Biochemist: An arginine stands out on a strand at the site on our target, a DUF4399 domain-containing protein from Pseudomonas.

The target reads: MTRIAVFCLLWLTALPASAEPYTQLRLQGVPDHGALRANNGSFTVQVVLAPALQPHHRLRLLLDDQAYGAPSRGPELPLVAIERGQHRLAVQILDGERVLQQSAQITFTLLRAHRR

The starting minibinder reads: DEEDYEAVREFARGVDPGVYPFVAVLVNKNDPDDLRLAPLSELDPRYRDILDEFRAAVDSGDYELGIISVAYLLQ

Structure prediction before any mutation:
Amino acid sequence: MTRIAVFCLLWLTALPASAEPYTQLRLQGVPDHGALRANNGSFTVQVVLAPALQPHHRLRLLLDDQAYGAPSRGPELPLVAIERGQHRLAVQILDGERVLQQSAQITFTLLRAHRR
Amino acid sequence: DEEDYEAVREFARGVDPGVYPFVAVLVNKNDPDDLRLAPLSELDPRYRDILDEFRAAVDSGDYELGIISVAYLLQ
């Protein structure tokens, strides 16, 4: 009885693994689970990726689960006049209209301006 | 800076010291609107990356880095 179950489990482990074209894809410049003060809510993030971005691929930010800005080559992506409070941020690799890969989502708080 | 200290304390109130015992604080010496706070734990796989990024900022000459106990901030 239990021998058949083991064979079926081994069959399930033969499912194809997902292949992602980039072994490294993450954001830098904004601390995950952290906080940031930035002049007028404006700052840049850097995309860390490996291997180098293929010529026909583009980068696109997701801010609060929505596409932010136009796709571009990066590696620096601007954010302008972002509202204070908690935000979620990720970056996608695009091939035309297709999303090939997405970074882990980070969360951060954009702090109120220095009062001085 | 008193306002920066208050911002760090406010941040620390939302941090679980059992998960993140410390806060890294990156202060821009010439821009009071440039402050970065990161929760730190040696058990976090991003620990080295966070510190490497913050140290590079200090090496540029424009930033100072402080590392402060969450427990101390909340007393």
């Amino acid at each position: 009885m239990t021998r058949i179950a083991v064979f079926c489990l081994l069959w399930l482990t033969a499912l194809p693994a997902s292949a992602e074209p980039y072994t490294q894809l993450r954001l830098q410049g904004v601390p995950d689970h952290g906080a940031l003060r930035a002049n007028n809510g404006s700052f840049t993030v850097q995309v860390v990726l490996a291997p180098a971005l293929q010529p026909h691929h583009r980068l696109r930010l997701l801010l609060d689960d929505q596409a932010y800005g136009a796709p571009s080559r990066g590696p620096e992506l601007p954010l302008v006049a972002i509202e204070r409070g908690q935000h979620r941020l990720a970056v996608q690799i695009l091939d035309g209209e297709r999303v090939l890969q997405q970074s882990a989502q980070i969360t951060f708080t954009l702090l109120r301006a220095h009062r001085r | 800076d008193e306002e920066d200290y208050e911002a760090v304390r406010e941040f620390a109130r939302g941090v679980d010291p059992g998960v993140y015992p410390f806060v890294a604080v990156l202060v821009n010496k010439n821009d009071p609107d440039d402050l970065r706070l990161a929760p730190l734990s040696e058990l976090d796989p991003r620990y080295r990356d966070i510190l490497d990024e913050f140290r590079a900022a200090v090496d540029s000459g424009d930033y100072e880095l402080g590392i402060i106990s969450v427990a101390y901030l909340l007393q």

How do they meet?

Structural biologist: The structures and binding outcomes here are all computed predictions, not measurements. That arginine is target Arg37. The binder's second strand lies alongside it, with Leu35 and Leu37 making backbone hydrogen bonds to target Arg37 and Ala35, respectively. The binder's first helix reaches the target's tail around His114, and its second helix lies near target Gln28 and Asp32.

Biochemist: If you change leucine 37 to valine in the binder, what outcome do you anticipate?

Structural biologist: A decline in predicted binding. Valine keeps the backbone hydrogen bond to target Ala35 but loses leucine's side-chain contact with it, probably because it is too short to reach. Leucine stays.

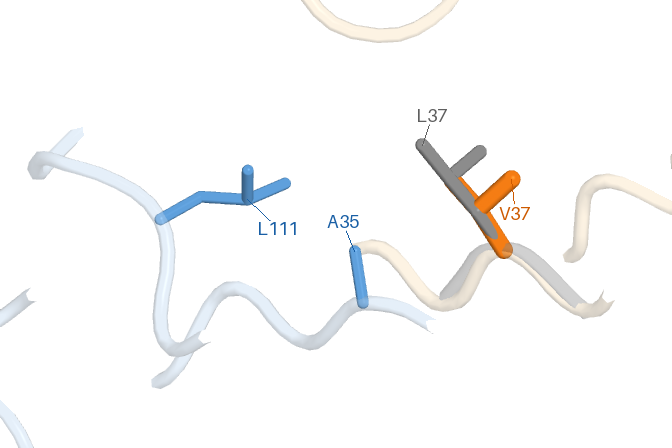
Binder leucine 37 to valine near target Ala35 and Leu111, with the old side chain gray, the new one orange and target residues blue. Here and below, any dashes link polar atoms that lie close in one sampled model; the description keeps to bonds found in a majority of the models.

Biochemist: Could glutamate 3 to serine boost the predicted affinity?

Structural biologist: No, it likely stays level, so the change is not kept. Binder Glu3, in the first helix, rests against target His114 and Arg115 and hydrogen bonds to the backbone of Arg115 and Arg116. Serine retains only the His114 contact, which suggests the others add little here.

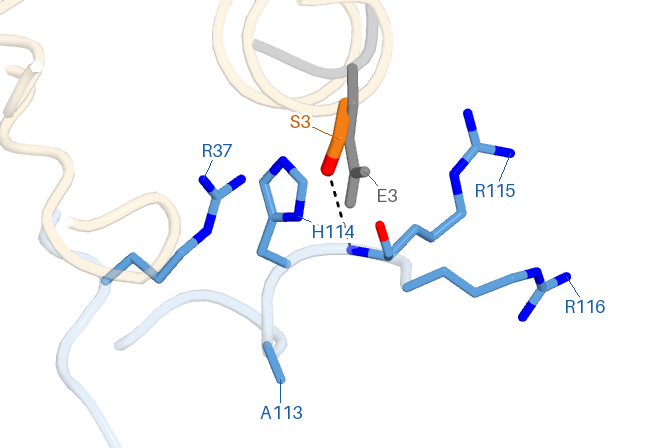
Binder glutamate 3 to serine, with target Arg37, His114, Arg115 and Arg116.

Biochemist: I'm thinking about phenylalanine 11 to methionine, arginine 46 to methionine, aspartate 49 to tryptophan and glutamate 53 to serine. Worth it?

Structural biologist: Probably not; binding is predicted to fall sharply, and the set is dropped. In the starting design, binder Phe11 covers target Gly34 and Ala35. Along the binder's second helix, Arg46 forms a salt bridge with target Asp32, Asp49 grazes target Arg26, and Glu53 meets target Gln28 and Gly29. The variant cannot be placed reliably, and no single change can be blamed.

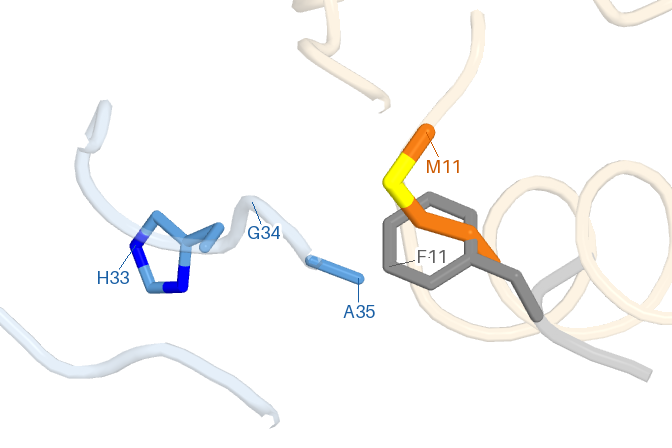
Binder phenylalanine 11 to methionine, with target His33, Gly34 and Ala35.

Biochemist: What do you anticipate from glycine 66 to proline?

Structural biologist: An improvement in predicted binding, making this the best design so far. Neither residue holds a contact with the target from this binder loop, and binder Glu3 even loses its hydrogen bond to target Arg116. The contacts don't explain the gain, though proline may stiffen the loop.

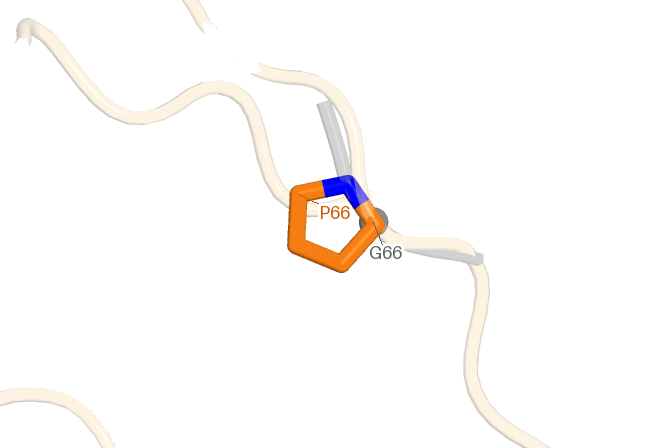
Binder glycine 66 to proline, with no target residue close enough to draw.

Biochemist: With Pro66 in place, could alanine 38 to histidine boost predicted binding?

Structural biologist: No, it likely reduces it, so alanine stays. On the binder's second strand, Ala38 only brushes target Pro31 and Gly34. Histidine makes fuller contact with Pro31, but its bulky, polar ring may fit poorly so close to the target's loop.

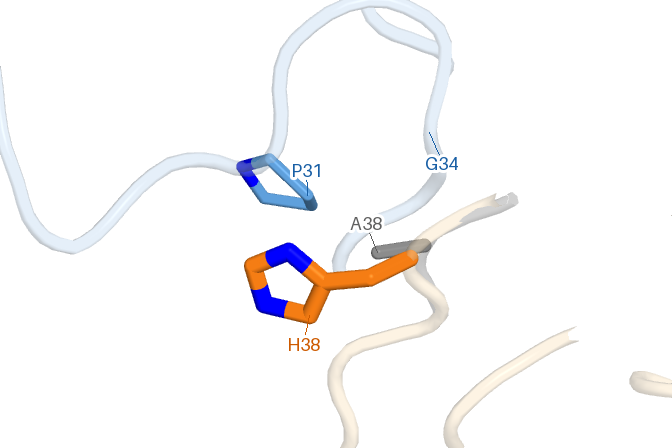
Binder alanine 38 to histidine, with target Pro31 and Gly34.

Biochemist: Is leucine 37 to lysine, together with proline 39 to alanine, worth it?

Structural biologist: Probably not; a large loss of binding is predicted, and neither is kept. Binder Leu37 and Pro39 sit against target Ala35 and His33, respectively, while the variant has no dependable bound arrangement. A charge at a nonpolar contact could be responsible, as could losing the proline ring.

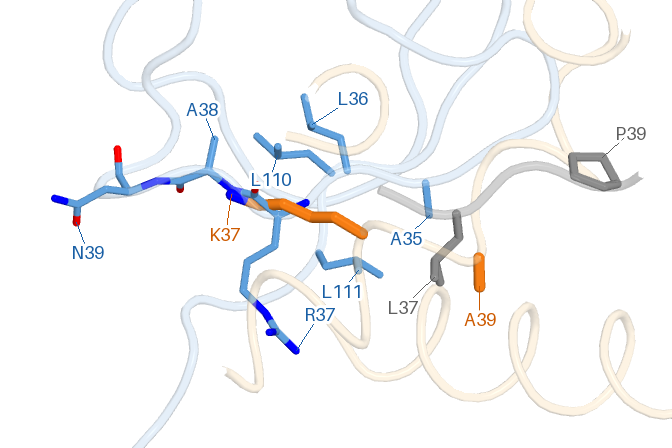
Binder leucine 37 to lysine and proline 39 to alanine, overlaid on the earlier design's pose, with target Ala35, Leu36, Arg37 and Leu111.

Biochemist: If the next step is arginine 36 to glycine, what do you expect?

Structural biologist: A steep decline in predicted binding, so arginine stays. Binder Arg36 lies against target Leu36, between the binder's two strand-pairing leucines. With glycine, the binder's placement becomes uncertain. Removing the side chain probably costs that contact and loosens the strand too.

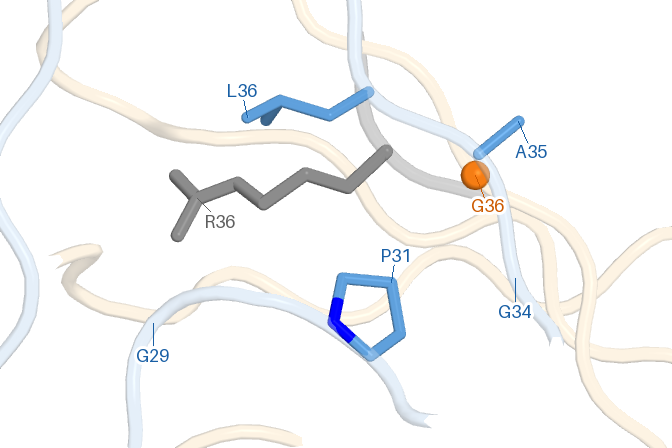
Binder arginine 36 to glycine, overlaid on the earlier design's pose, with target Gly29, Pro31 and Leu36.

Biochemist: Could glutamate 3 to aspartate, with serine 69 to proline, raise the predicted affinity?

Structural biologist: Yes, it likely does, and both carry forward. Binder Asp3 keeps glutamate's contacts with target His114 and Arg115 and adds salt bridges to target Arg37, Arg112 and Arg115. Binder Asp1 also settles against target His114, and binder Ala38 against target Pro31. Position 69, on the binder's third strand, has no lasting target contact either way. The shorter acid may place its charge better among the arginines, but this step doesn't separate the two changes.

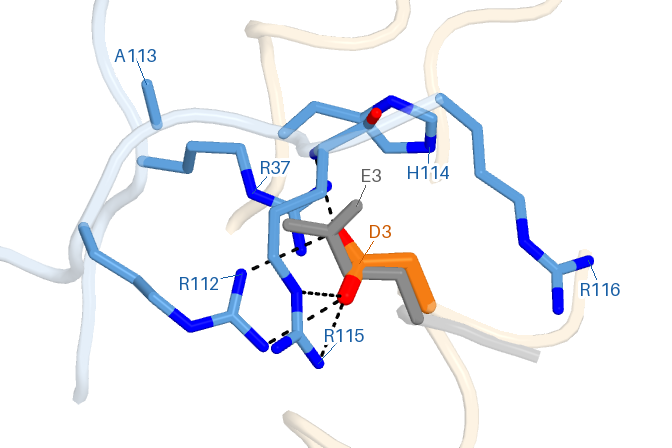
Binder glutamate 3 to aspartate, with target Arg37, Arg112, His114 and Arg115.

Biochemist: I'm thinking about valine 8 to alanine. Worth it?

Structural biologist: Not for binding; no real difference is expected. This position in the binder's first helix doesn't consistently touch the target with either side chain. The best design so far stands.

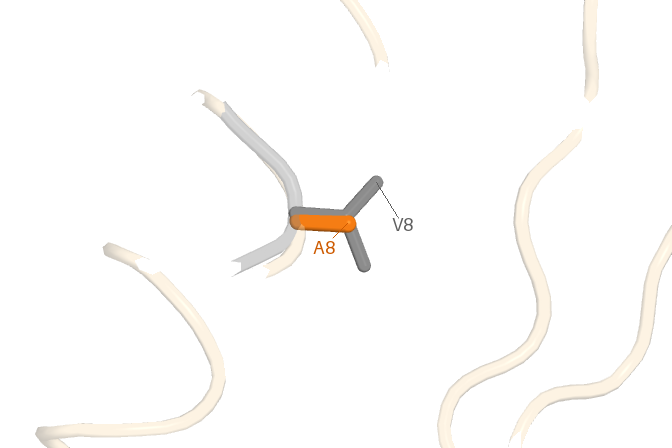
Binder valine 8 to alanine, with no target residue near enough to show.

Biochemist: And if you combine valine 8 to alanine with phenylalanine 54 to tyrosine?

Structural biologist: Essentially no change in predicted binding, so the pair is not adopted. Binder Ala8 again stays out of the interface. In the binder's second helix, Phe54 leans on target Pro31, whereas tyrosine only skims it, apparently at little cost.

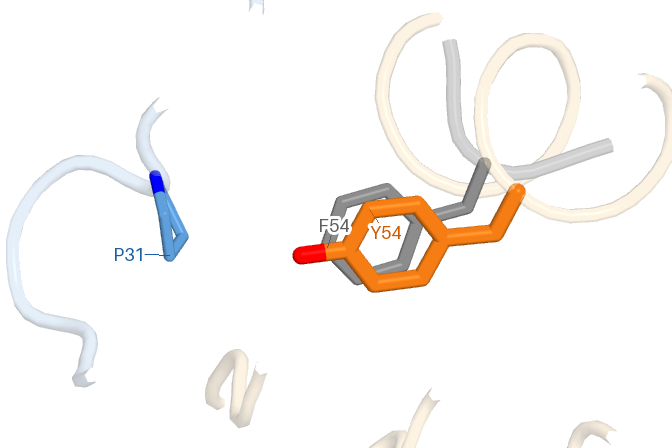
Binder phenylalanine 54 to tyrosine, with target Pro31.

Biochemist: Could valine 8 to alanine, valine 27 to lysine, isoleucine 50 to threonine and phenylalanine 54 to tyrosine together boost predicted binding?

Structural biologist: Yes, they likely do, and all four join the best design so far. Binder Tyr54 again just skims target Pro31. Position 8, position 27 on the binder's first strand and position 50 on its second helix make no persistent target contact before or after. The previous step was level, so Lys27, Thr50 or both seem to matter, perhaps in concert with the others. The contacts don't reveal how.

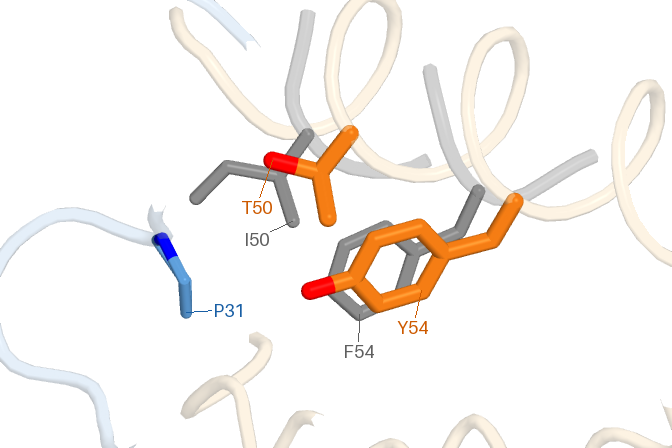
Binder phenylalanine 54 to tyrosine and isoleucine 50 to threonine, with target Pro31.

Biochemist: How about aspartate 34 to alanine, leucine 35 to alanine, aspartate 49 to alanine and glutamate 53 to methionine? Worth it?

Structural biologist: Probably not; predicted binding drops a long way, and none is kept. Beforehand, binder Leu35 lies along target Arg37, which binder Asp34 lightly touches. Binder Asp49 by now has a salt bridge to target Arg26, and binder Glu53 hydrogen bonds to the backbone of target Gly29. The variant gives no trustworthy complex, possibly because it strips acids and a nonpolar contact from an arginine-rich interface.

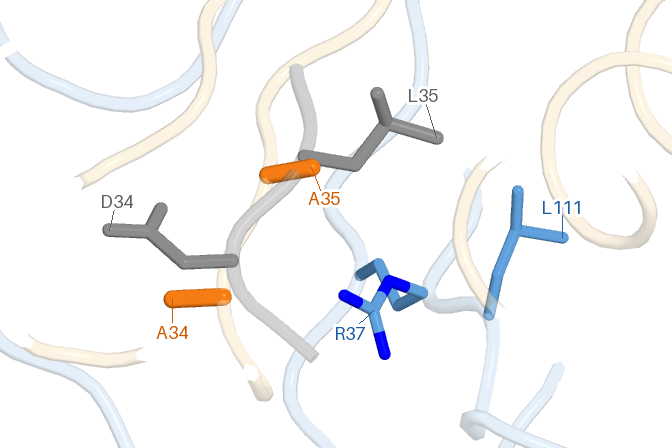
Binder leucine 35 to alanine and aspartate 34 to alanine, with target Arg37 and Leu111.

Biochemist: What do you anticipate from leucine 35 to valine?

Structural biologist: A decline in modelled binding, so leucine stays. Valine preserves both the backbone bond and the side-chain contact with target Arg37, and binder Asp33 gains a contact there, so the contacts offer no clear cause. Leucine's longer reach may cover the arginine's nonpolar stem better.

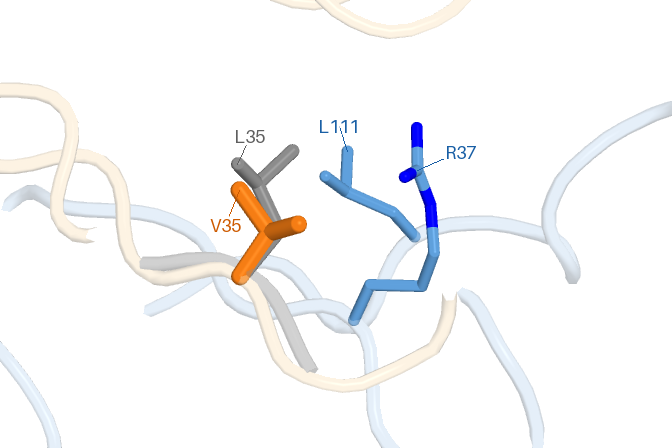
Binder leucine 35 to valine, with target Arg37 and Leu111.

Biochemist: Could aspartate 1 to serine, glutamate 6 to histidine, leucine 37 to glutamate and glutamate 53 to leucine strengthen predicted binding?

Structural biologist: No, they likely weaken it greatly, and the set is discarded. In the best design so far, binder Asp1 hydrogen bonds to target His114 and binder Glu6 pairs with target Arg112, while binder Leu37 and Glu53 hold target Ala35 and Gly29. The variant has no convincing docked position. A charge at binder position 37 is again a suspect, but again it isn't isolated.

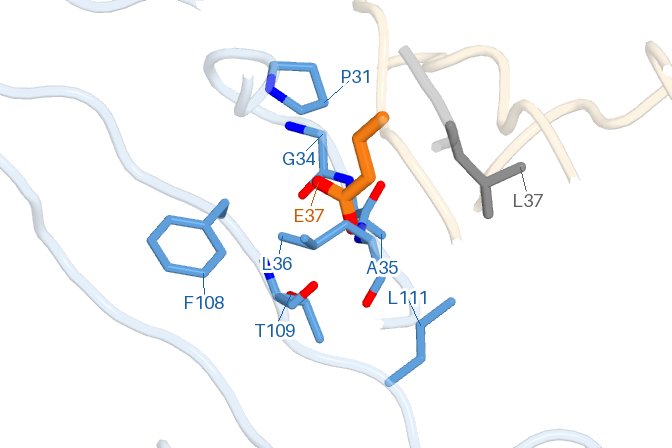
Binder leucine 37 to glutamate, overlaid on the earlier design's pose, with target Gly34, Ala35, Leu36 and Leu111.

Biochemist: I'm considering glutamate 6 to aspartate with leucine 37 to isoleucine. Worth it?

Structural biologist: Not for binding, which is expected to stay about the same, so neither carries forward. Binder Asp6 loses the salt bridge to target Arg112, while binder Ile37 keeps both the backbone bond and the side-chain contact with target Ala35. Binder Arg36 also picks up target Pro31. Isoleucine seems to reach where valine can't, though gains and losses could be cancelling.

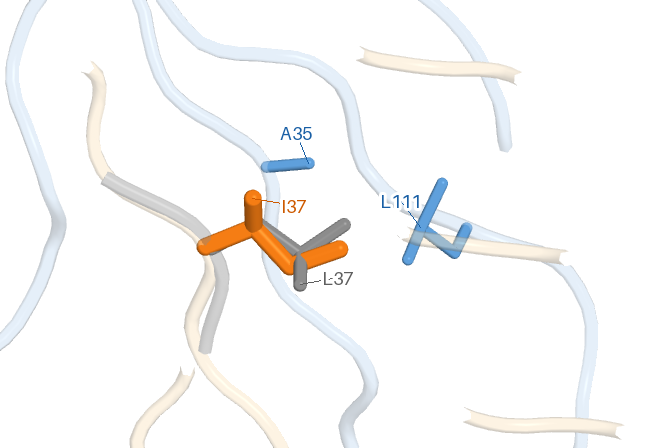
Binder leucine 37 to isoleucine, with target Ala35 and Leu111.

Biochemist: If you try leucine 35 to tyrosine, proline 39 to alanine, glutamate 53 to lysine and tyrosine 54 to glutamate, what do you expect?

Structural biologist: A large decline in predicted binding, so all are set aside. The original binder residues meet target Arg37, His33, Gly29 and, faintly, Pro31, in that order. The variant's position is too uncertain to read new contacts from. Disturbing the second strand and second helix at once may be too much.

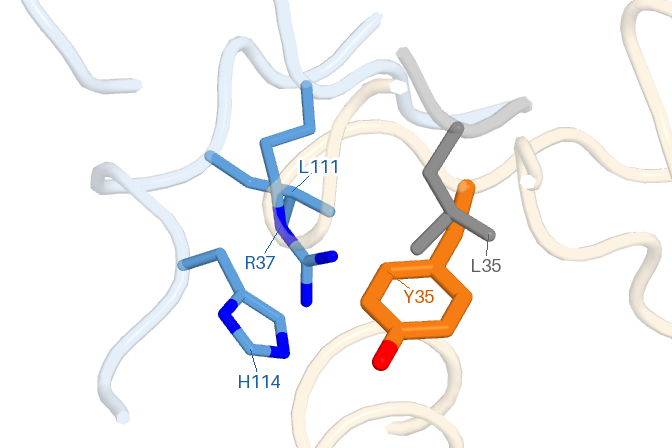
Binder leucine 35 to tyrosine, overlaid on the earlier design's pose, with target Arg37, Leu111 and His114.

Biochemist: Could leucine 35 to valine, paired with tyrosine 47 to phenylalanine, boost the predicted affinity?

Structural biologist: No, it likely lowers it, and the pair is left out. Binder Val35 again keeps its contacts with target Arg37, joined by binder Asp33. Position 47, in the binder's second helix, has no regular target contact with either ring. Valine alone also loses ground, so it is the likelier cause.

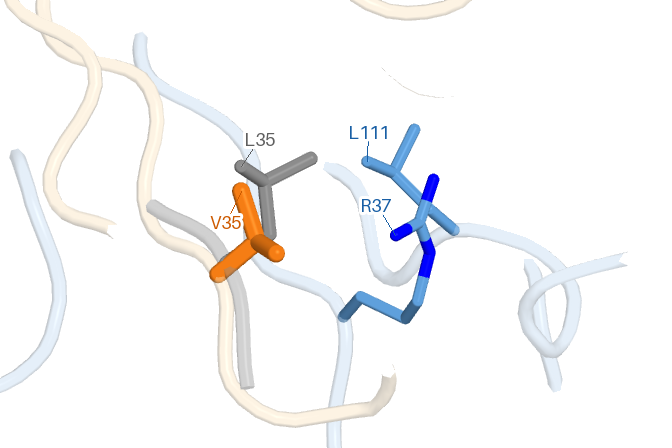
Binder leucine 35 to valine, beside target Arg37 and Leu111.

Biochemist: Is alanine 7 to asparagine worth a try?

Structural biologist: Probably not; binding is predicted to fall, so alanine remains. From the first helix, binder Ala7 makes glancing contact with target Arg37 and Leu111. Asparagine adds only a faint touch of target Arg112. A larger polar group may be awkward there without a hydrogen-bond partner on the target.

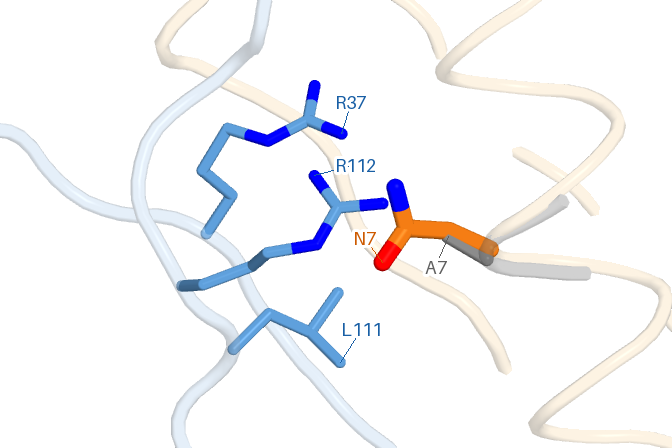
Binder alanine 7 to asparagine, with target Arg37, Leu111 and Arg112.

Biochemist: What outcome do you anticipate for proline 39 to asparagine?

Structural biologist: A decline in computed binding, so proline is retained. On the second strand, binder Pro39 nestles against target His33. Asparagine hardly reaches that histidine, and binder Phe11 loses its contact with it too. The proline ring probably helps form a small nonpolar seat for it.

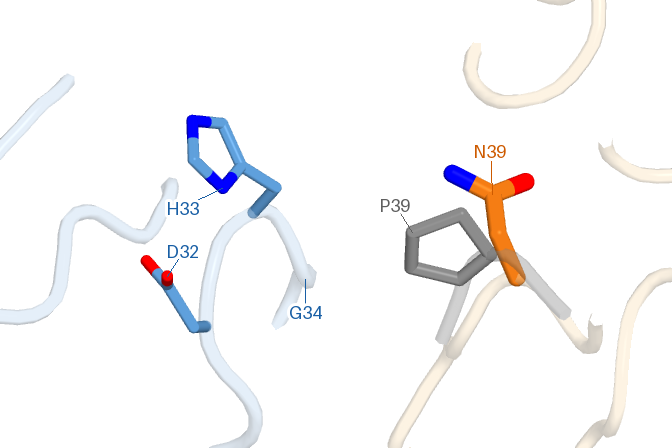
Binder proline 39 to asparagine, with target Asp32, His33 and Gly34.

Biochemist: Which design comes out best overall?

Structural biologist: The one carrying glutamate 3 to aspartate, valine 8 to alanine, valine 27 to lysine, isoleucine 50 to threonine, phenylalanine 54 to tyrosine, glycine 66 to proline and serine 69 to proline. Its predicted binding is far better than the starting design's, and its interface is modelled with confidence.

Its sequence is: DEDDYEAAREFARGVDPGVYPFVAVLKNKNDPDDLRLAPLSELDPRYRDTLDEYRAAVDSGDYELPIIPVAYLLQ

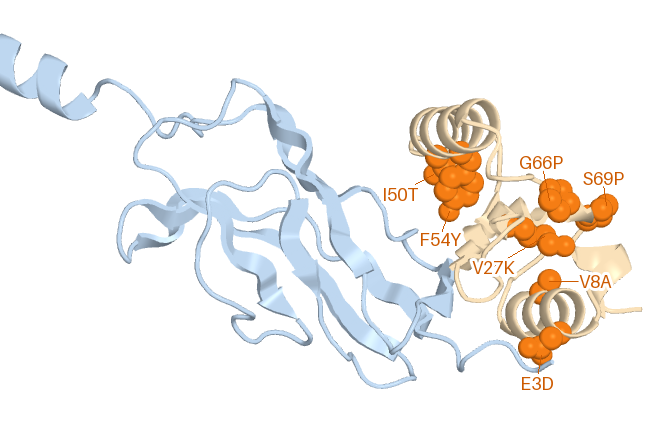
The whole final complex, with the target pale blue, the binder pale orange and side chains that differ from the start as orange spheres.

Biochemist: So what does this target want from a binder?

Structural biologist: The predictions favor a strand that pairs with the target's backbone from Ala35 to Ala38. On the binder, that means leucine at 35 against target Arg37, arginine at 36 over target Leu36, leucine or perhaps isoleucine at 37 against target Ala35, a small alanine at 38, and proline at 39 beside target His33.

Around that strand, they favor acids facing the target's arginines: binder Asp3 and Asp4 at target Arg37, binder Asp3 and the seemingly less essential Glu6 at target Arg112, and binder Asp49 at target Arg26. Binder Asp1, Pro32 and Asp33 gather around target His114, while binder Phe11, Arg46 and Glu53 hold the target's stretch from Gly29 to Ala35. Their individual contributions remain unresolved. Changes away from the interface, such as binder Pro66, can help too.

The predictions disfavor valine at binder position 35 or 37, glycine at 36, larger polar residues at 7 or 38, and asparagine at 39. A charge at 37 also looks risky, as does removing the second helix's target-facing acids, though both appear only alongside other changes.